Q: What is the target, and where does the nanobody sit on it?

A: It is an ArsR family DNA-binding transcriptional regulator from Micrococcaceae. The site combines a strand near the start of the chain with neighbouring helices, loops and another short strand. Every structure and binding effect here is computed rather than measured.

Q: The target sequence is MPERERSELVITDAQAIRAMAHRLRLEVIDELFASQTPATATELAHRFGGTPSAMSYHLRALEKWGFVQRSSGTDGTDQRERRWQATAQSVRVGEGVAASALLGSTLIEIQFGQVLDRINAAMRQVNLVGEKGSPSMFISTTKLKLSESQRKLFAEDYQTLVDKYRQLGEDSDQQASYLHTVFVPDDPGEVSTEDSPS

The starting nanobody is QVQLQESGGGLVQAGGSLRLSCAASGNTSSINIMGWYRQAPGKERELVAGINSGGILQYADSVKGRFTISRDNAKNTVYLQMNSLKPEDTAVYYCAVGRSSGMNSPSYYDYWGQGTQVTVSS

Co-folded model of the target and the binder:
């Protein structure tokens, strides 16, 4: 029986960020981490596009970096029948150097493209079957006036809230929802509580 | 062969901090993953934290936000900074290293230290 402690991956290297900056790789990460259910390259290609061989290539690239792993022992005669699973329950980009590398990659552009695609698909579903037949969706924009220390506390509270609901939904067969959150400063030039070196 | 030397364990009050170190020596050129596992009496050895050469860190949910793993490749040394310690963190902590890219199972680690006791009093 595999011993899998509940855990989180933290990405701190620019090359790892660049390795995940691909549409199919992000879809696979989102799916496998959310479901915690092993899947084959063929199943993933059917859901997210590409051929099974192209998906196998992406899965092996993700395996090299430690995002995914083979779930079964020695079934090994057909790569498309091999099952792949997440190596952890959650993944995030670490602070500092990794944030700088994120700004220099296509990852942000791919992620926001996916957000727009998901919004458009939800709106098409509402148009086809009406609001009662569609999953709930909301979009919110709020301006928060926080000190630097309050921004850090907000980020911690937010992560705690998300972790609570992620754990509650684990092993559920409920329909998944994507949560996309962006928290950015309104005025990046202001240093409210620290002296600048002169 | 690889030899592992752990240090930094001990007795600490709840809310306190400890820093564990583990130096690897010998034939270290193929080490990819370095990590910490712990085992409390009557329990299975469980992941605490791991780090691979690709800059991917892995933390058990029970310690994320409180523990930080880091490595010094020049010294072949892995560190575990443990803050905000709780009585449930009491265990023997084992350093481990391996050639695998995965970190989330004891079977991925080729060499293990002898362990160091961490005791957190309430």
């Amino acid at each position: 029986m595999p011993e899998r402690e509940r855990s989180e991956l933290v990405i701190t290297d620019a090359q790892a960020i660049r390795a995940m900056a691909h549409r199919l790789r992000l879809e696979v990460i989102d799916e496998l981490f959310a479901s915690q259910t092993p899947a084959t390259a063929t199943e993933l290609a059917h859901r997210f596009g590409g051929t099974p061989s192209a998906m196998s290539y992406h899965l092996r690239a993700l395996e090299k970096w430690g995002f995914v792993q083979r779930s079964s022992g020695t079934d090994g005669t057909d790569q498309r029948e091999r099952r792949w699973q997440a190596t952890a329950q959650s993944v995030r980009v670490g602070e500092g150097v990794a944030a700088s590398a994120l700004l220099g990659s296509t990852l942000i552009e791919i992620q926001f493209g996916q957000v727009l695609d998901r919004i458009n698909a939800a709106m098409r579903q509402v148009n086809l079957v009406g609001e009662k037949g569609s999953p709930s969706m909301f979009i919110s924009t709020t301006k928060l006036k926080l000190s630097e220390s309050q921004r850090k506390l907000f980020a911690e509270d937010y992560q705690t809230l998300v972790d609570k609901y992620r754990q509650l939904g684990e092993d559920s067969d409920q329909q998944a929802s994507y949560l996309h959150t962006v928290f950015v400063p309104d005025d990046p030039g202001e240093v409210s509580t620290e002296d600048s070196p002169s | 062969q690889v030899q592992l030397q752990e240090s930094g364990g001990g007795l600490v009050q709840a809310g306190g901090s400890l820093r564990l170190s583990c130096a690897a020596s010998g034939n270290t050129s193929s080490i990819n993953i370095m990590g910490w596992y712990r085992q409390a009496p009557g329990k299975e050895r469980e992941l605490v934290a791991g780090i691979n050469s690709g800059g991917i860190l892995q933390y058990a949910d029970s310690v994320k936000g409180r523990f930080t793993i880091s490595r010094d490749n020049a010294k072949n040394t892995v560190y575990l900074q443990m803050n905000s310690l709780k009585p449930e963190d009491t265990a023997v902590y084992y350093c481990a290293v391996g050639r695998s890219s995965g970190m989330n199972s004891p079977s991925y680690y080729d060499y293990w230290g002898q362990g160091t006791q961490v005791t957190v009093s309430s």

With each chain numbered sequentially, how do they meet?

A: The binder's CDR2 runs alongside the target strand from E5 to I11, pairing backbone to backbone. Binder framework residues D61 and K64 form salt bridges with target R6 and E8, while CDR3 reaches target Q69 and T87. Each variant is compared with the reference, the best design so far.

Q: What does G55W do in CDR2?

A: G55 hydrogen-bonds through its backbone to target T12. With tryptophan, predicted affinity is far lower, and no reliable pose emerges. The large ring probably cannot fit where the backbones approach so closely.

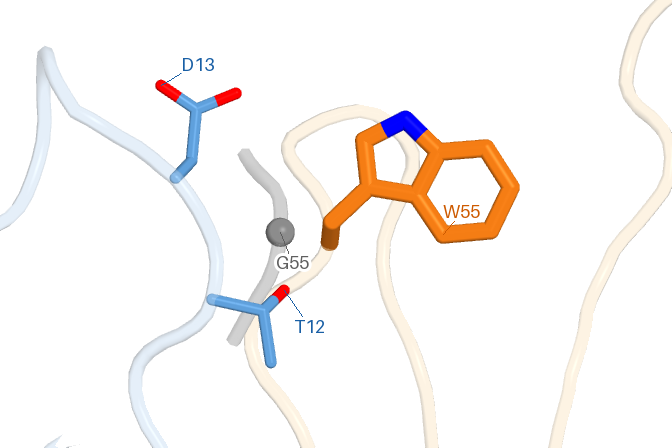
G55W, laid onto the earlier pose near target T12 and D13, with the old residue gray, the new one orange and target residues blue. Each close-up shows one of several predicted models, with close polar atoms joined by dashes; some don't hold up in repeat predictions, and the text doesn't count them.

Q: And S101G in CDR3?

A: S101 only grazes target E63, K64 and G66. The variant scores level with the reference and is not kept. Glycine just brushes target G66, suggesting that the serine side chain contributes little.

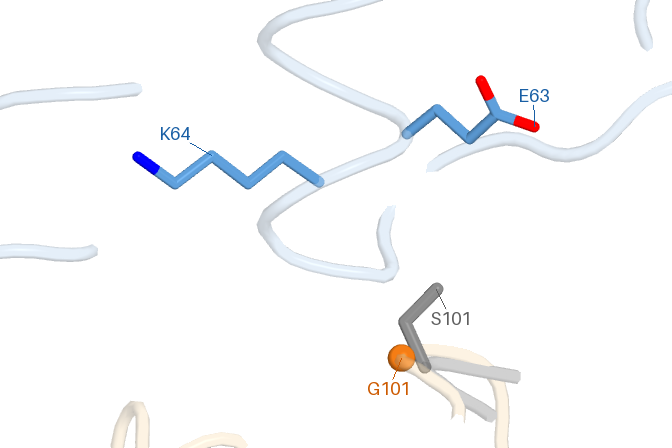
S101G beside target E63 and K64.

Q: What about N104Y?

A: N104, in CDR3, hydrogen-bonds to the backbone of target T87. The swap is predicted to impair binding severely, leaving the binder's placement uncertain. Tyrosine is likely too bulky to reproduce the short amide's bond.

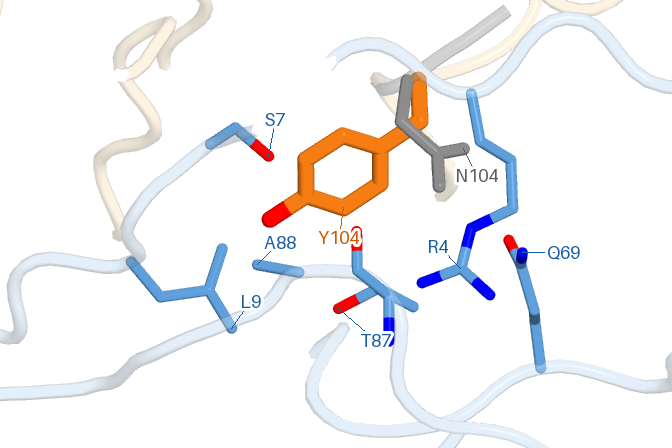
N104Y, laid onto the earlier pose near target L9, Q69 and T87.

Q: How does Y59D/N104S/Y108Q fare?

A: Y59 pairs with the backbone of target E8 and rests against V10; N104 and Y108 hydrogen-bond to target T87 and Q69, respectively. This variant underperforms badly in silico, with no dependable pose. Aspartate may lose the nonpolar contact and repel target E8, but the swaps cannot be separated.

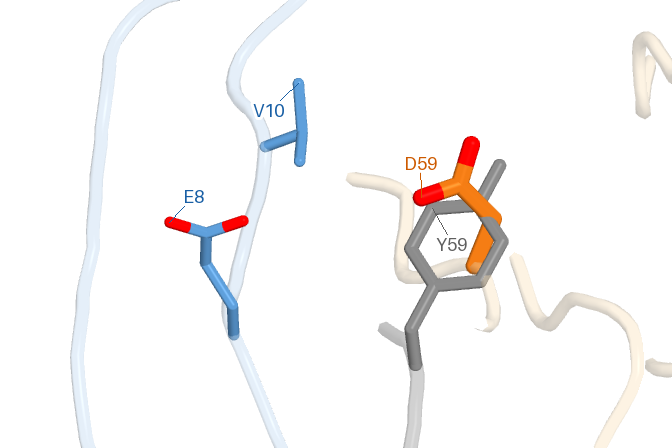
Y59D beside target E8 and V10.

Q: And G55T/I56L/Y108S?

A: G55 bonds to target T12, I56 nestles against target L9, I11 and F67, and Y108 bonds to target Q69. Predicted affinity decreases sharply, and the complex cannot be modelled with confidence. Branched threonine could crowd position 55, though the other swaps may contribute.

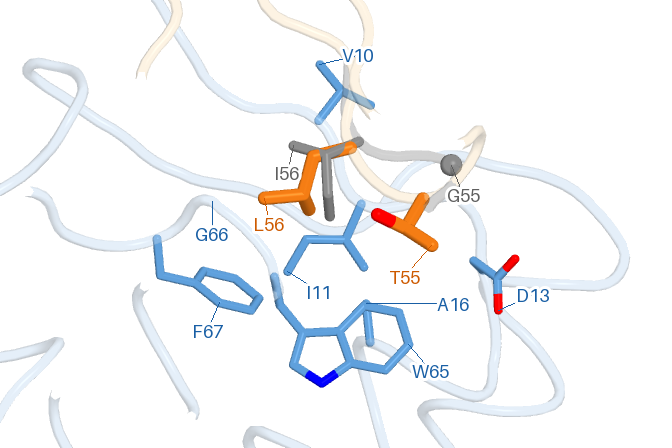
I56L and G55T near target I11, D13, W65 and F67.

Q: What happens with G54N/L57I in CDR2?

A: G54 skims target D13, A16 and W65, while L57 pairs with the backbone of target V10 and leans on T12. The variant scores far below the reference and has no trustworthy pose. Asparagine may strain the turn, or isoleucine's branching may disturb the strand's fit.

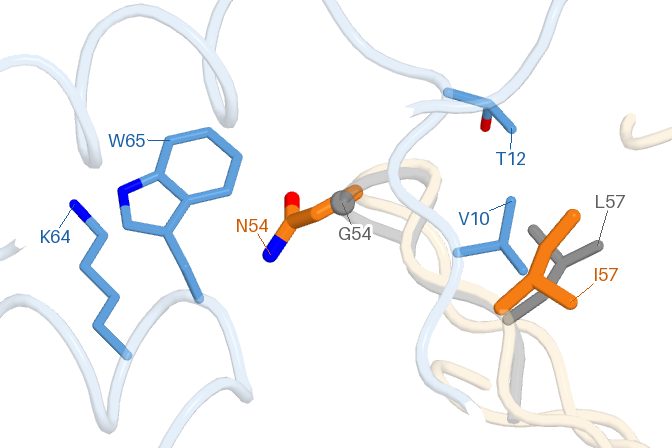
L57I and G54N near target V10, T12 and W65.

Q: What does G54P do?

A: It replaces that same lightly touching glycine, and predicted affinity is lower. Proline presses against target W65, but binder D61 loses its packing against target S7. A rigid ring may distort a turn that needs glycine's flexibility.

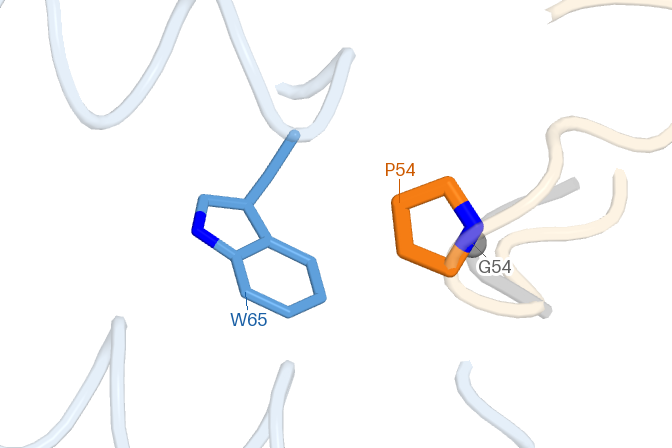
G54P beside target W65.

Q: And G54P/S101A/Y108H?

A: G54 and S101 make only glancing contacts, around target W65 and K64, and Y108 bonds to target Q69. The combination is predicted to impair binding greatly, with no settled pose. G54P alone costs less, so the CDR3 swaps probably add to the damage.

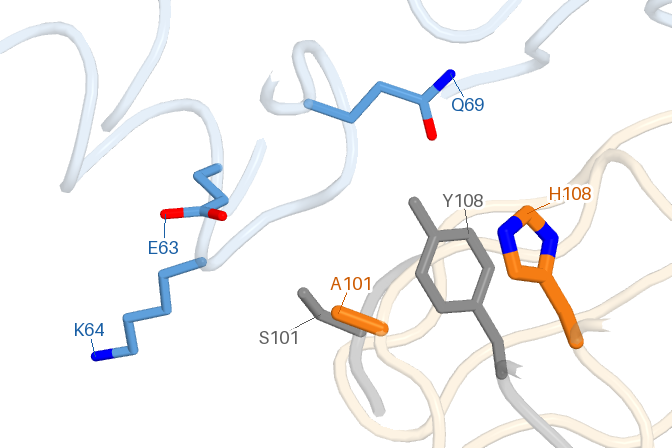
S101A and Y108H near target E63, K64 and Q69.

Q: What about S100N?

A: S100, in CDR3, has no consistent contact with the target. The variant outperforms the reference in silico and takes its place. Asparagine has no consistent contact either, so the gain has no direct explanation. It may shape the loop, since neighbouring S101 now hydrogen-bonds to the backbone of target E63.

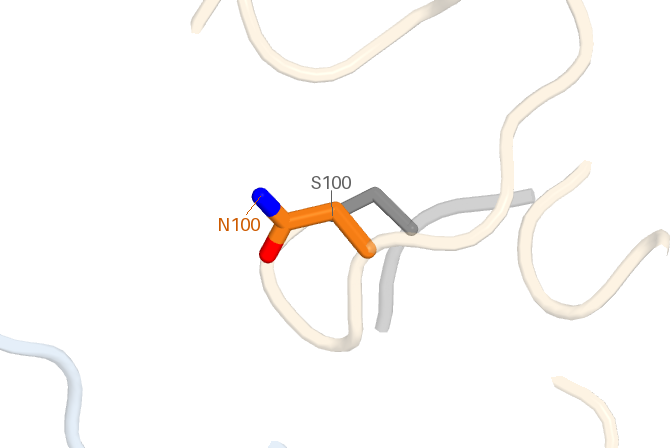
S100N, with no target residue close enough to be drawn.

Q: How does S101G behave in this background?

A: It removes the serine that bonds to target E63, yet predicted affinity is essentially unchanged, and the reference stays. Glycine lightly touches target E63 through G66. Binder Y108 switches from target Q69 to E63, while binder I56 loses target I11 and binder K64 loses its salt bridge to target D163. These shifts may offset each other.

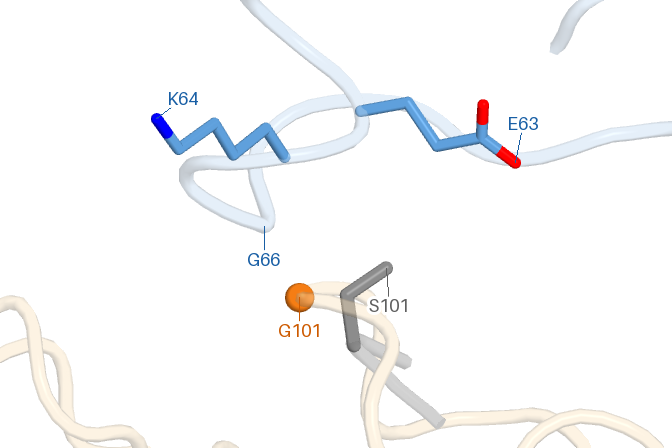
S101G near target E63, K64 and G66.

Q: And G55R/Y59H?

A: G55 and Y59 bond to the backbone of target T12 and E8, respectively, and Y59 also covers target V10. Predicted affinity decreases steeply, and no convincing pose remains. Arginine plausibly crowds position 55, and histidine offers V10 less nonpolar surface; either could be responsible.

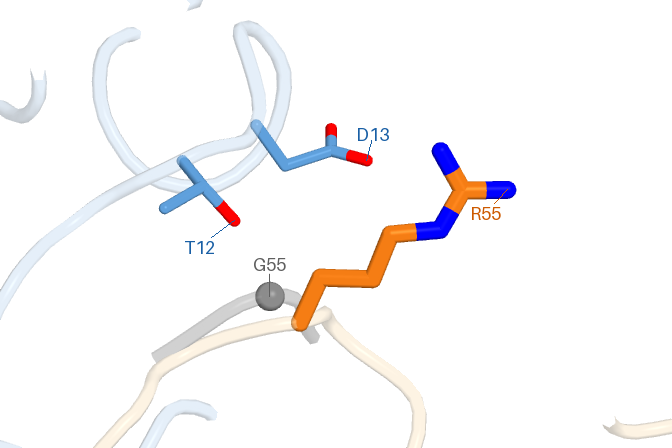
G55R beside target T12 and D13.

Q: What does L57Y/Y108K do?

A: L57 lies along target V10 and T12, and Y108 both bonds to and rests on target Q69. This pair scores well below the reference, a large drop that leaves the pose unresolved. Tyrosine may fit the paired strands poorly, though lysine's effect is not isolated.

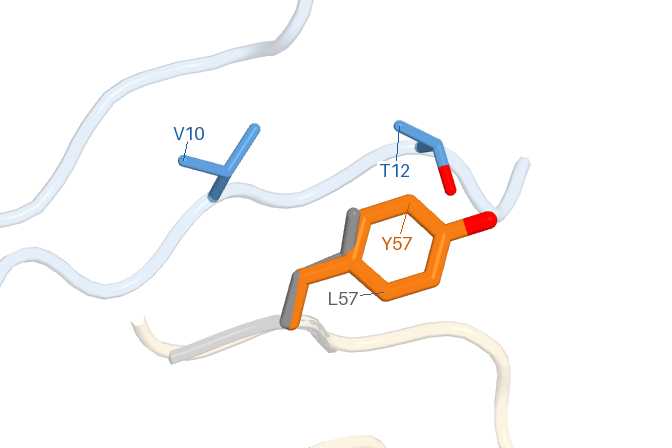
L57Y beside target V10 and T12.

Q: And I56L/Y108N?

A: I56 sits against target L9, I11 and F67, and Y108 against target Q69. Together the swaps are predicted to improve binding, and both enter the reference. Leucine keeps the hydrophobic contacts and adds target G66, while asparagine only brushes Q69. Leucine's shape may suit the patch better, although the credit cannot be divided. The earlier loss with G55T/I56L/Y108S now looks more likely to involve its other swaps.

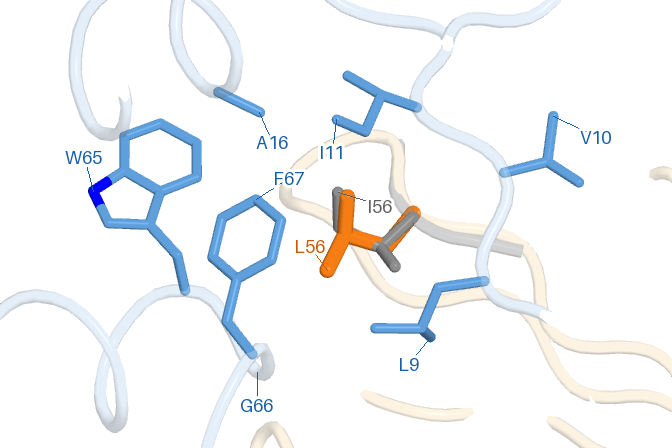
I56L among target L9, I11, G66 and F67.

Q: What about L57K/Q58T/S101D?

A: L57 pairs with target V10. Q58 hydrogen-bonds to target S7 and the T87 backbone and lies against L9, while S101 bonds to the backbone of target E63 and K64. Predicted affinity is much lower, with no credible pose. Threonine is probably too short to span glutamine's contacts, and either new charge could also interfere.

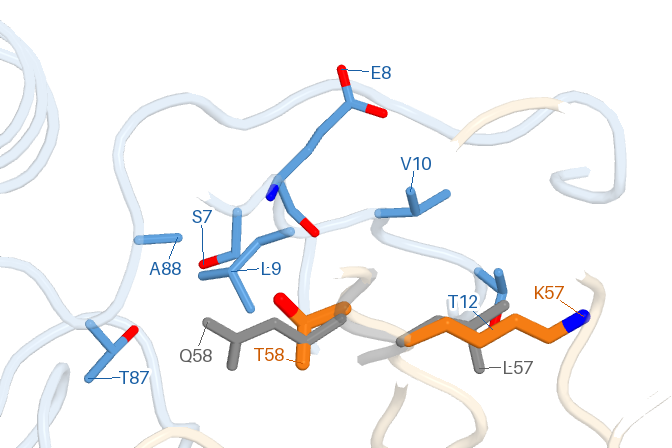
L57K and Q58T, laid onto the earlier pose near target S7, L9, V10 and T87.

Q: How does R99E/S101G/G102P fare in CDR3?

A: R99 has no lasting target contact, S101 bonds to target E63 and K64, and G102 grazes target G66. Predicted affinity increases, making this the reference. E99 still lacks a steady contact, but G101 pairs with the backbone of target K64, and P102 settles against target E63, Q69 and T87. Binder N100 now touches target K64, and binder N104 gains a bond to target Q69. Glycine and proline may together set a well-fitting turn, though a charge effect from E99 is possible.

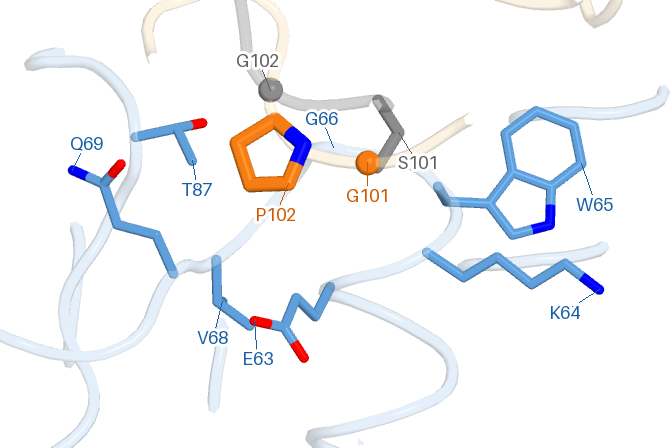
S101G and G102P near target E63, K64, Q69 and T87.

Q: And G55A/G101Q?

A: These glycines bond to the backbone of target T12 and K64, respectively. The variant underperforms heavily in silico. A55 keeps the T12 bonding and adds contact with target D13, A16 and W65. Q101 rests on target G66 without the K64 bond, and binder N100, P102 and N104 lose their links to target K64, E63 and Q69, respectively. That suggests a displaced CDR3, though alanine may share the blame.

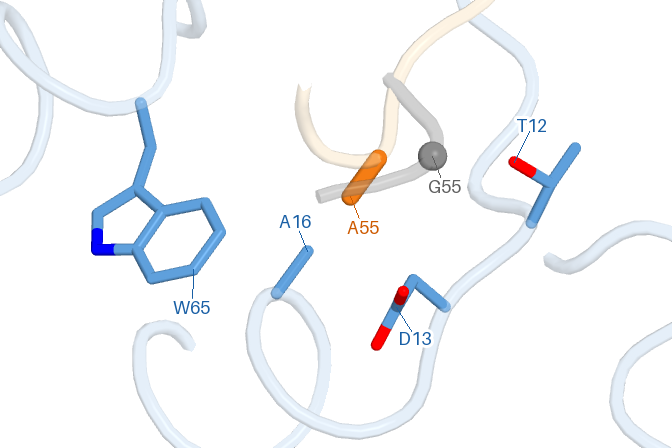
G55A near target T12, D13, A16 and W65.

Q: What happens with G54P/G55A/L56I?

A: G54 skims target D13, Q15, A16 and W65, G55 bonds to target T12, and L56 contacts target L9, I11, G66 and F67. The variant scores below the reference. P54 meets target W65, and A55 keeps its bonding while touching target D13. I56 trades target L9 and G66 for A16, and binder N104 loses its bond to target Q69. The stiffer turn may seat the loop less well.

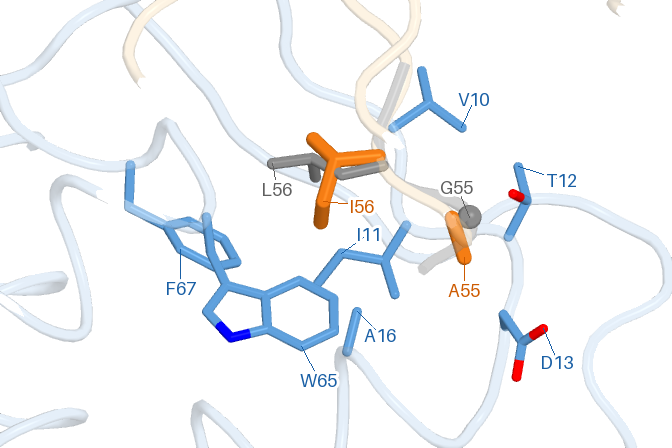
L56I and G55A near target I11, T12, A16 and F67.

Q: And G101D/P102R?

A: G101 pairs with target K64, and P102 fits against target E63, Q69 and T87. Predicted affinity decreases. D101 touches target K64 without the backbone bond, R102 forms a salt bridge with target E63 while still contacting Q69 and T87, and binder N100 loses target K64. Complementary charge apparently does not make up for the altered turn.

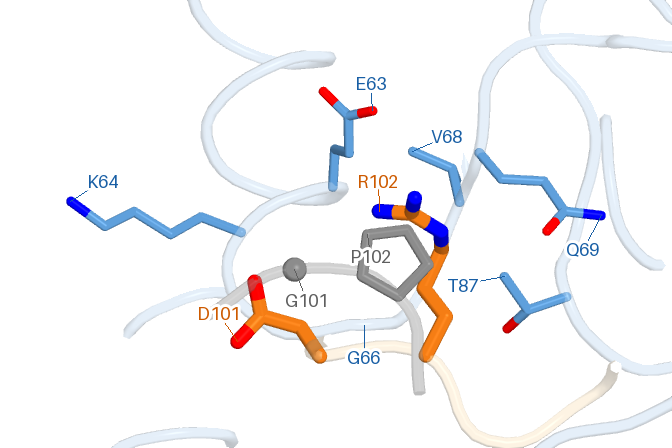
P102R and G101D near target E63, K64, Q69 and T87.

Q: Which design is best overall?

A: The one carrying I56L/R99E/S100N/S101G/G102P/Y108N. It scores far above the start, with a confidently predicted interface.

Its sequence is QVQLQESGGGLVQAGGSLRLSCAASGNTSSINIMGWYRQAPGKERELVAGINSGGLLQYADSVKGRFTISRDNAKNTVYLQMNSLKPEDTAVYYCAVGENGPMNSPSNYDYWGQGTQVTVSS

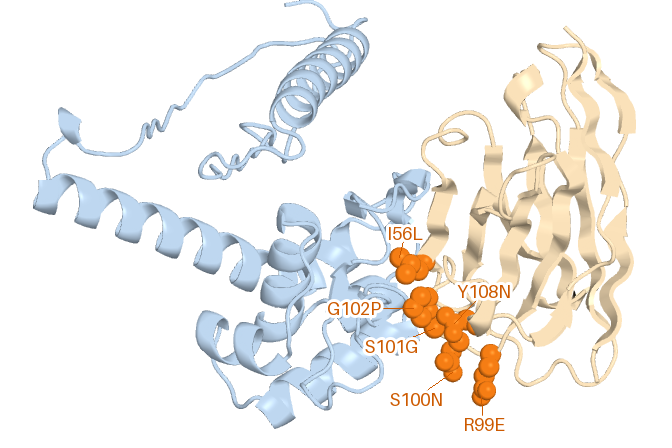
The final complex, with the target pale blue, the binder pale orange and the changed side chains as orange spheres.

Q: What does this target want from a binder?

A: The predictions favor a CDR2 that pairs with the target's strand: binder G55, L57 and Y59 along target T12, V10 and E8, with framework D61 and K64 supplying opposite charges to target R6 and E8. They favor glycines at binder 54 and 55, an aliphatic side chain such as leucine at 56 for target L9, I11 and F67, and glutamine at 58 to reach target S7 and T87. Support for L57, Q58 and Y59 comes from their contacts and from combined swaps.

In CDR3, they favor asparagine at 100, glycine and proline at 101 and 102 against target K64 and E63, and a compact amide at 104 for target Q69 and T87. Position 108 can do without its aromatic ring, at least as asparagine alongside L56.

They disfavor bulk at binder 55 or 104, proline at 54, and trading the glycine-proline turn for charged residues. Extra contacts alone do not ensure higher predicted affinity; preserving the backbone fit appears to matter more.